Researcher: The chemical problem is a surface that mixes charged, polar and greasy side chains, where a binder must make up for the water it displaces. The target is long-chain-fatty-acid--CoA ligase from Cupriavidus basilensis, possibly just one domain, and the binder is an antibody Fv.

The target sequence is: MDARGFVRILDRKKDMVLVSGFNVYPNEIEEVIARLAGVGECAVVGIADARSGEVVKAFIVRTPGGELTEEMVLLHCRESLAAYKVPKAIEFIAELPKSTVGKILRRHLHETQDQ

The starting design is: VH: QVQLQQSGAELMKPGASVKISCKATGYTFSNHSIEWVKQRPGHGLEWIGEIYALNGDTHYNEKFKGKATFTADKSSNTAYMQLSSLTSEDSAVYYCARLSIRGGVYRFYWGQGTSVTVSS VL: DIKMTQSPSSMYASLGERVTITCKASQDVNNYLNWFQQKPGKSPKTLIYRGTNLLDGVPSRFSGSGSGQDYSLTISSLEYEDMGIYYCLQTASLTMTFGSGTKLEIK

Co-folded model of the target and the binder:
């Protein structure tokens, strides 16, 4: 891993998701999802889960005209990620909420119900 | 129904510290934030900062760094704000609030407020 | 930080009058702008979210308008229960900032 990759991991420590005691870094999952044809943008967060403590949720913006489905995303993730890193929830949205400097703000992402 | 129940009014001496609680009922902590807001007469509402209840991540308004410290206890669904080195400038009503976004609808749920009075 | 310039700081108006309160942001906030009403002794209450959207349960005489840096809250026909202090809040940056507030009094 180059110095930029190492620095990015350290810089993203605050966004870490703890799934059944395992560290999950949103950047890793976002990179996997971004490789799938039909994904325009994505953002990954942790959400509460009674069994695992936290689980992964992905918010996805489709490319224009695309018909990307949740099943297609999950299949892709299972091929590239350990099971505990695969999103338990996926929400397709029209655009990612961004700050005035272009960063995604967690406060603007939709909540998921506990189930 | 979602509610934020704050701890009661505090009468404090200068130099002391106080810890205000904000207990969530009607929901379980999720990927949302708890916001903290100060209100003094003549100064309106001031955002102090936020805590993400799940992992404890915090963001502070620079003005309040060193004054306010946020924590959360997932097991009790309670967020806390500690104010240190109290002065008369800290006499205010303090609110907690939750920003909830569901189906594109933004809603703030506010606690009832906690009055802190610092005697001179 | 984004500065929110709210006007007027106070005003008085007659029942049935149209009232407009403005907030100007120092930067484009992309409609991440909310309006709150606070009555004496009470917590703030959301009226408008995302610049223009009326929250369920808020009377239809309230409306929000604007985009970019310039936002307005309008009460089409003032009622006695509308007395209070009104605040805007931008949530577009990491540090959120309130407008200074507008105290609305009825003659």
């Amino acid at each position: 891993m180059d110095a930029r990759g190492f620095v990015r991991i350290l810089d993203r420590k605050k966004d870490m998701v703890l799934v059944s005691g395992f560290n999950v870094y949103p950047n890793e999952i976002e990179e996997v999802i971004a490789r799938l044809a039909g994904v325009g943008e994505c953002a990954v967060v942790g959400i509460a889960d009674a069994r695992s403590g936290e689980v992964v949720k992905a918010f996805i913006v489709r490319t224009p005209g695309g018909e990307l489905t949740e099943e297609m995303v999950l299949l892709h993730c299972r091929e590239s990620l350990a099971a505990y890193k695969v999103p338990k929830a996926i929400e397709f949205i029209a655009e990612l909420p961004k700050s005035t400097v272009g960063k995604i703000l967690r406060r603007h992402l939709h909540e998921t119900q506990d189930q | 129904q979602v509610q934020l129940q704050q701890s009661g009014a505090e009468l404090m001496k200068p130099g002391a510290s106080v810890k205000i609680s904000c207990k969530a009922t009607g929901y379980t902590f999720s990927n949302h934030s708890i916001e903290w807001v100060k209100q003094r007469p003549g100064h309106g509402l001031e955002w102090i900062g936020e805590i993400y209840a799940l992992n404890g991540d915090t963001h502070y308004n620079e003005k309040f760094k060193g004054k306010a410290t946020f924590t959360a206890d997932k097991s009790s669904n309670t967020a806390y704000m500690q104010l240190s080195s109290l002065t008369s400038e800290d006499s205010a009503v303090y609110y907690c609030a939750r920003l909830s976004i569901r189906g594109g609808v933004y809603r703030f749920y506010w606690g009832q407020g906690t009055s802190v009075t610092v005697s001179s | 930080d984004i500065k929110m310039t709210q006007s007027p700081s106070s005003m008085y108006a007659s029942l049935g009058e149209r009232v407009t309160i403005t907030c100007k942001a120092s930067q484009d906030v992309n409609n991440y702008l909310n309006w709150f009403q606070q009555k004496p002794g009470k917590s703030p209450k959301t009226l408008i979210y995302r610049g223009t959207n009326l929250l369920d349960g808020v009377p239809s005489r309230f409306s929000g308008s604007g985009s970019g840096q310039d936002y307005s809250l309008t009460i089409s026909s003032l009622e006695y229960e509308d007395m209070g202090i009104y605040y805007c809040l931008q949530t577009a940056s990491l540090t959120m900032t309130f407008g200074s507030g507008t105290k609305l009094e009825i003659k």

Modeller: Structures and outcomes here are all predictions, not measurements. Numbering is sequential along each chain. At the start, heavy-chain E50 forms a salt bridge with target R107, both CDR3 loops meet target H108, and heavy-chain L54 rests against target I47, A48 and E54.

Researcher: What does heavy-chain S100N, in CDR-H3, do?

Modeller: Predicted affinity decreases. The serine has no steady target contact, and the variant cannot be placed confidently, so contacts do not explain the loss. The start remains the running best.

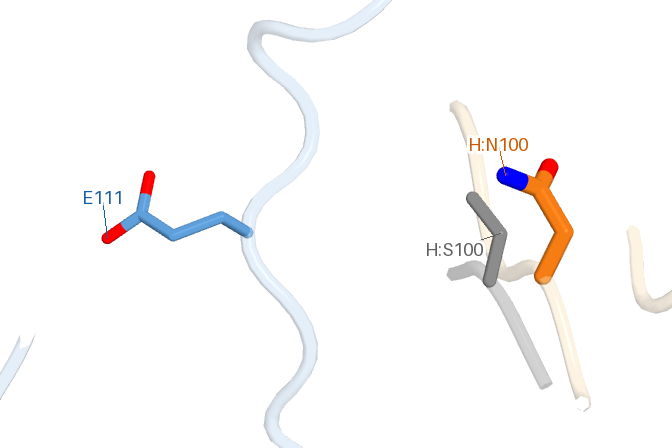
Heavy-chain S100N near target E111, with the old side chain gray, the new one orange and the target blue. Dashes in these pictures mark polar contacts in a single prediction; some don't hold up in repeat predictions, and the text doesn't count them.

Researcher: And heavy-chain S30L/I101Q with light-chain T91Q?

Modeller: This variant is less likely to bind, by the model. Beforehand, heavy-chain S30 grazes target A48, heavy-chain I101 lies against H108 and H110, and the light-chain T91 backbone hydrogen-bonds to R107 and H108. No reliable pose emerges afterwards. Making the isoleucine polar may cost packing, but that mutation is not isolated.

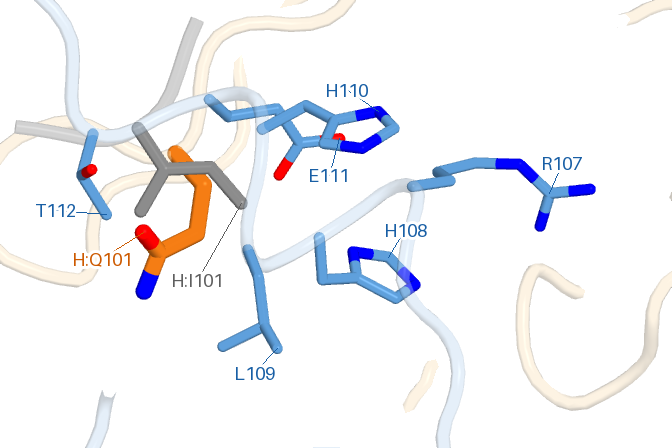
Heavy-chain I101Q beside target residues R107 through T112.

Researcher: How does heavy-chain N55I fare in CDR-H2?

Modeller: It is expected to reduce affinity. The asparagine skims target K14, M16, E54 and R106, a mostly charged patch that may suit isoleucine poorly. With the variant's placement uncertain, that is only an inference.

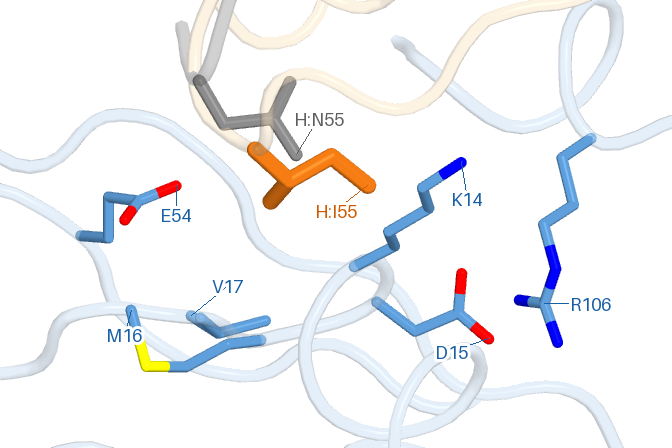
Heavy-chain N55I with target K14, M16, E54 and R106.

Researcher: What about heavy-chain S33Y, in CDR-H1?

Modeller: The modelled interface improves, making this the running best. Serine hardly reaches target R107, whereas tyrosine packs against R107, H110 and E111, and its backbone hydrogen-bonds to E111. The ring plausibly fills empty space. The pose also shifts: heavy-chain Y52 trades its contacts with target R106 and R107 for hydrogen bonds to H110 and the G46 backbone, while heavy-chain N31 bonds to the target's A48 backbone.

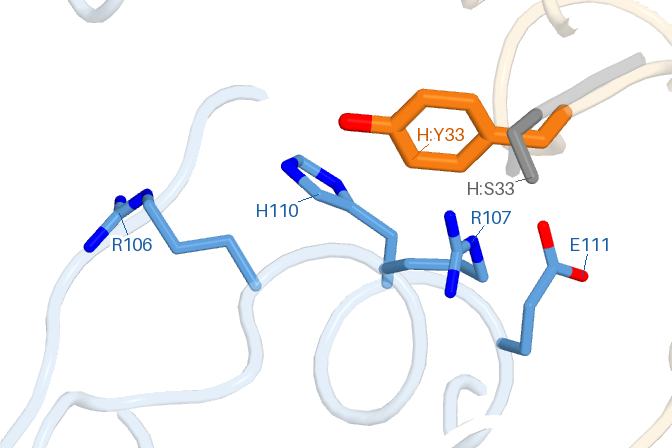
Heavy-chain S33Y among target R106, R107, H110 and E111.

Researcher: On that background, what follows from light-chain S93G in CDR-L3?

Modeller: Predicted affinity decreases, so serine stays. Either residue hydrogen-bonds to target R107 through its backbone, leaving the loss unexplained by contacts. Glycine might make the loop too flexible.

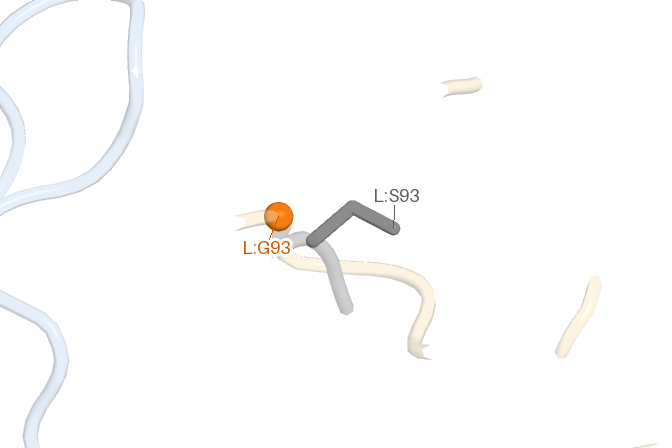
Light-chain S93G, with no target residue close enough to draw.

Researcher: And heavy-chain D57Y/L99G?

Modeller: The modelled interface deteriorates sharply. In the running best, heavy-chain D57 brushes target K14 and heavy-chain L99 packs against target E111; the variant has no dependable pose. Glycine may leave a cavity beside CDR-H3, or tyrosine may crowd CDR-H2, but their effects cannot be separated.

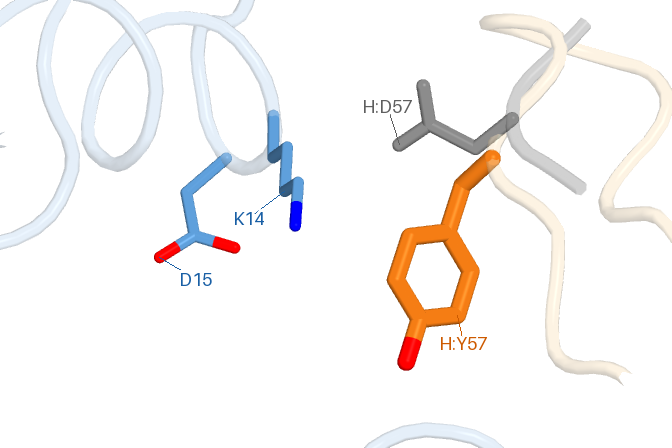
Heavy-chain D57Y near target K14 and D15.

Researcher: What happens with heavy-chain R98H/I101S plus light-chain T91N?

Modeller: Together they are expected to reduce affinity. Heavy-chain R98 normally forms a salt bridge with target E111, heavy-chain I101 covers H108, E111 and T112, and the light-chain T91 backbone bonds to H108. The new arrangement is uncertain, but a mostly neutral histidine and a small serine probably sacrifice charge pairing and packing.

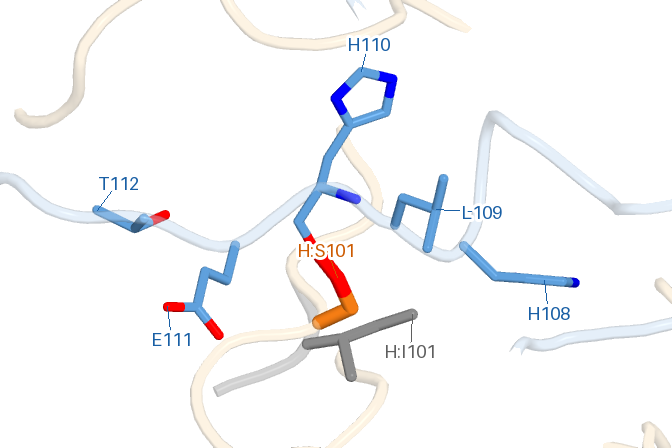
Heavy-chain I101S beside target residues H108 through T112.

Researcher: What of heavy-chain Y106E, in CDR-H3?

Modeller: Predicted affinity is about the same, and the running best keeps tyrosine. Its ring packs against target H108, with a hydrogen bond as well, while glutamate makes only slight contact. Heavy-chain L99 gains packing on that histidine, which may compensate.

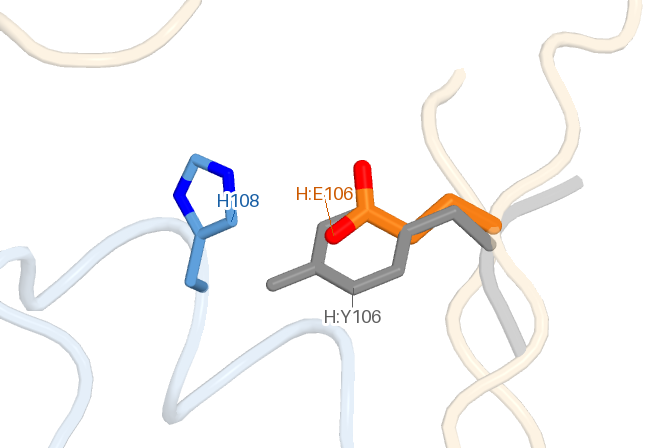
Heavy-chain Y106E next to target H108.

Researcher: How does light-chain T91H fare in CDR-L3?

Modeller: Predicted affinity increases, and the mutation is carried forward. Threonine bonds to target H108 only through its backbone. Histidine keeps that bond and adds side-chain hydrogen bonding and packing, so a polar ring seems to suit this spot. Elsewhere, heavy-chain H32 gains contact with target Q115, although heavy-chain Y106 loses its bond to target H108.

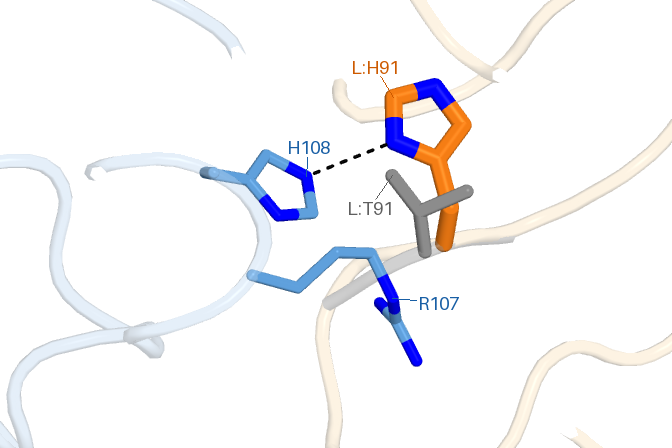
Light-chain T91H with target R107 and H108.

Researcher: And heavy-chain E35W, in CDR-H1?

Modeller: Binding becomes less likely, by the model. Glutamate forms a salt bridge with target R107, which tryptophan merely brushes, and heavy-chain H32 loses its hold on target Q115. Bulk apparently cannot replace the negative charge here.

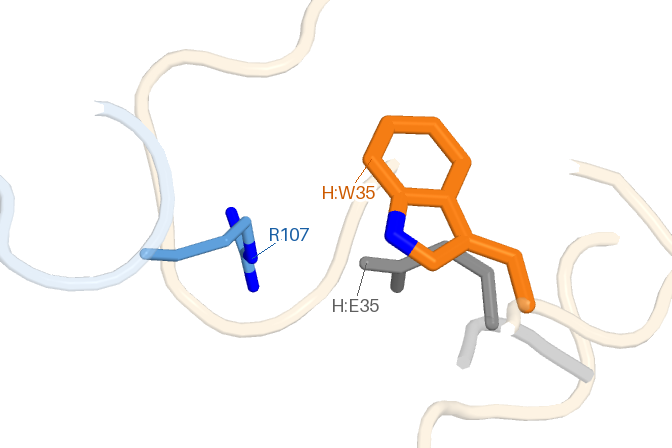
Heavy-chain E35W beside target R107.

Researcher: What comes of heavy-chain S30A with light-chain A92L?

Modeller: The pair is expected to enhance affinity and joins the running best. In CDR-L3, leucine packs against target S99 and L105, which alanine scarcely reaches, and light-chain Y32 gains a hydrogen bond to the target's K98 backbone. Heavy-chain position 30 only grazes target A48 either way. The contacts point to leucine's nonpolar packing, though neither mutation appears alone.

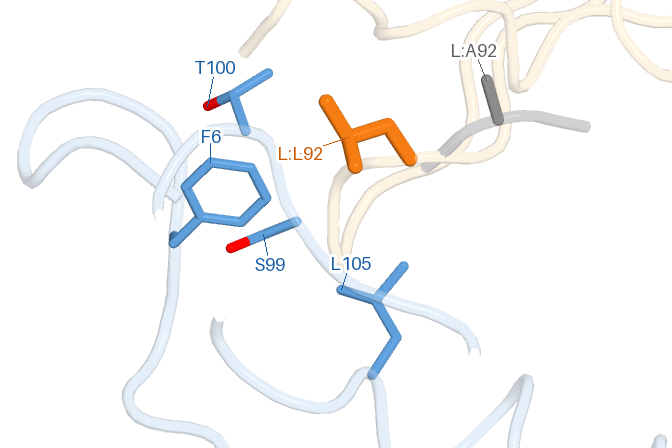
Light-chain A92L among target F6, S99, T100 and L105.

Researcher: And heavy-chain A30S with light-chain L92F?

Modeller: The modelled interface deteriorates, so neither is kept. The restored serine still only skims target A48. Phenylalanine lies against target S99 and T100 instead of S99 and L105, while light-chain D28 and N30 lose their packing on T100. The rigid ring may displace CDR-L1, but the serine could contribute too.

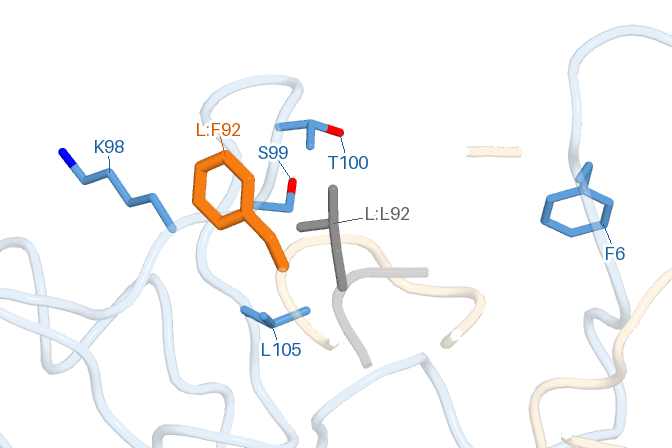
Light-chain L92F with target K98, S99, T100 and L105.

Researcher: What does heavy-chain E50D/Y52F/D57N do in CDR-H2?

Modeller: This variant is more likely to bind, by the model, and becomes the running best. Aspartate preserves the salt bridge to target R107, phenylalanine packs against H110 without tyrosine's hydrogen bond, and asparagine, like its predecessor, brushes K14. Heavy-chain R102 gains a salt bridge to target D114 and heavy-chain I101 regains T112, while light-chain contacts with R107 are lost. The benefit may be indirect, and no single mutation can take credit.

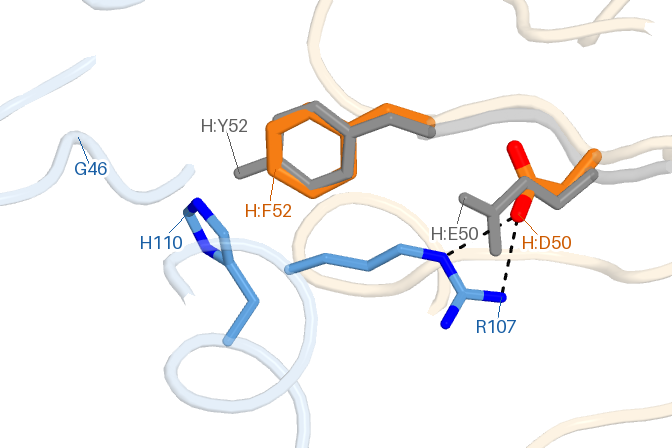
Heavy-chain E50D/Y52F with target G46, R107 and H110.

Researcher: How about heavy-chain F52A/N55D/I101V?

Modeller: Predicted affinity decreases greatly. Alanine gives up the ring's contact with target H110, and valine retains E111 and T112 but no longer reaches H108. Aspartate forms a salt bridge with target R12, where asparagine has no steady partner. That new pairing apparently cannot offset the lost packing.

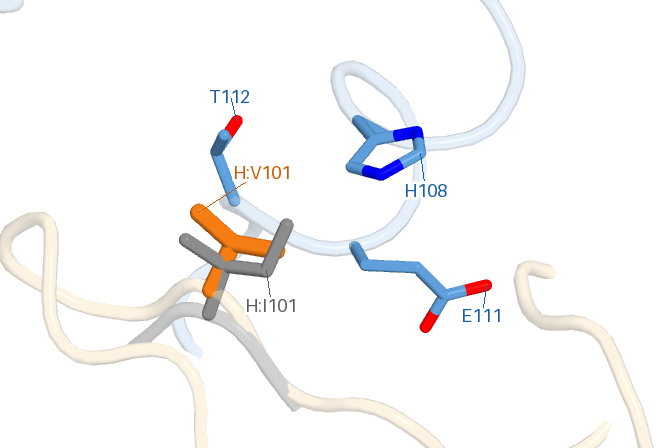
Heavy-chain I101V beside target H108, E111 and T112.

Researcher: And heavy-chain Y33L?

Modeller: It is expected to reduce affinity substantially. Leucine keeps the packing on target R107 and the backbone bond to E111, and even packs against E111, so the contacts do not account for this. Since tyrosine also outperforms serine, its broad, flat shape or its hydroxyl may matter.

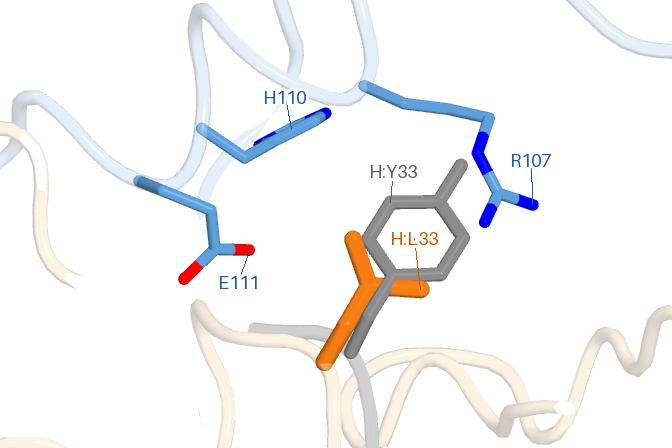
Heavy-chain Y33L with target R107, H110 and E111.

Researcher: What happens with heavy-chain N31F/H32R, in CDR-H1?

Modeller: The modelled interface deteriorates markedly. Phenylalanine spreads over target G46, I47 and A48 but lacks asparagine's hydrogen bond to the A48 backbone. Arginine forms a salt bridge with target E111 and reaches Q113, yet loses histidine's bond to the H110 backbone. The bridge from heavy-chain R102 to target D114 also disappears. Larger side chains may be disrupting a well-fitted polar network.

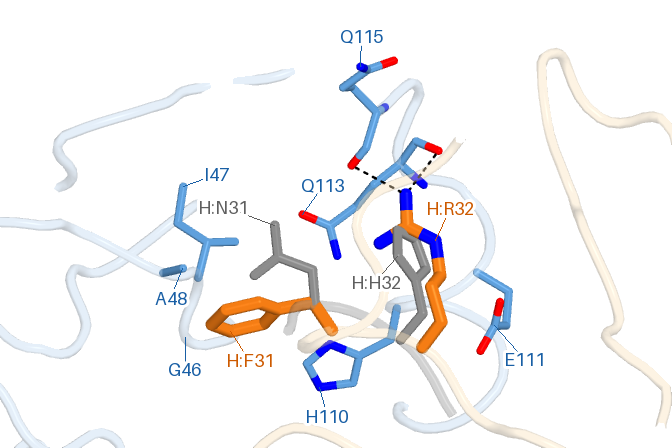
Heavy-chain N31F/H32R with target G46, I47, A48, H110, E111, Q113 and Q115.

Researcher: Which design is best overall?

Modeller: The one carrying heavy-chain S30A/S33Y/E50D/Y52F/D57N and light-chain T91H/A92L. Its predicted affinity is far above the start's, and its interface is modelled with confidence.

Its sequence is: VH: QVQLQQSGAELMKPGASVKISCKATGYTFANHYIEWVKQRPGHGLEWIGDIFALNGNTHYNEKFKGKATFTADKSSNTAYMQLSSLTSEDSAVYYCARLSIRGGVYRFYWGQGTSVTVSS VL: DIKMTQSPSSMYASLGERVTITCKASQDVNNYLNWFQQKPGKSPKTLIYRGTNLLDGVPSRFSGSGSGQDYSLTISSLEYEDMGIYYCLQHLSLTMTFGSGTKLEIK

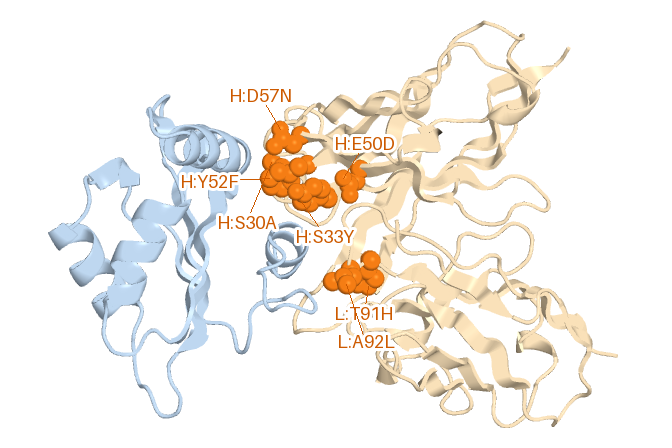
The whole final complex, with the target pale blue, the binder pale orange and side chains that differ from the start as orange spheres.

Researcher: What does this target want from a binder?

Modeller: The predictions favor matched charges surrounded by close packing. Acidic heavy-chain residues at 35 and 50 pair with target R107, while heavy-chain R98 and R102 pair with target E111 and D114. Rings pack alongside, with heavy-chain Y33 on target R107 and heavy-chain F52 on H110, and heavy-chain I101 spans target H108, E111 and T112. The light chain does best with histidine at 91, hydrogen-bonding to target H108, and leucine at 92, against target S99 and L105. Heavy-chain N31 and H32 supply polar groups for the target's backbone.

They argue against removing the charge at heavy-chain 35, replacing the tyrosine at heavy-chain 33, or putting isoleucine at heavy-chain 55 or glycine at light-chain 93. Less certainly, because those mutations come in groups, they disfavor shrinking heavy-chain 52, 99 or 101 and enlarging heavy-chain 31 and 32 or light-chain L92. An added salt bridge does not appear to repay the loss of existing packing and hydrogen bonds.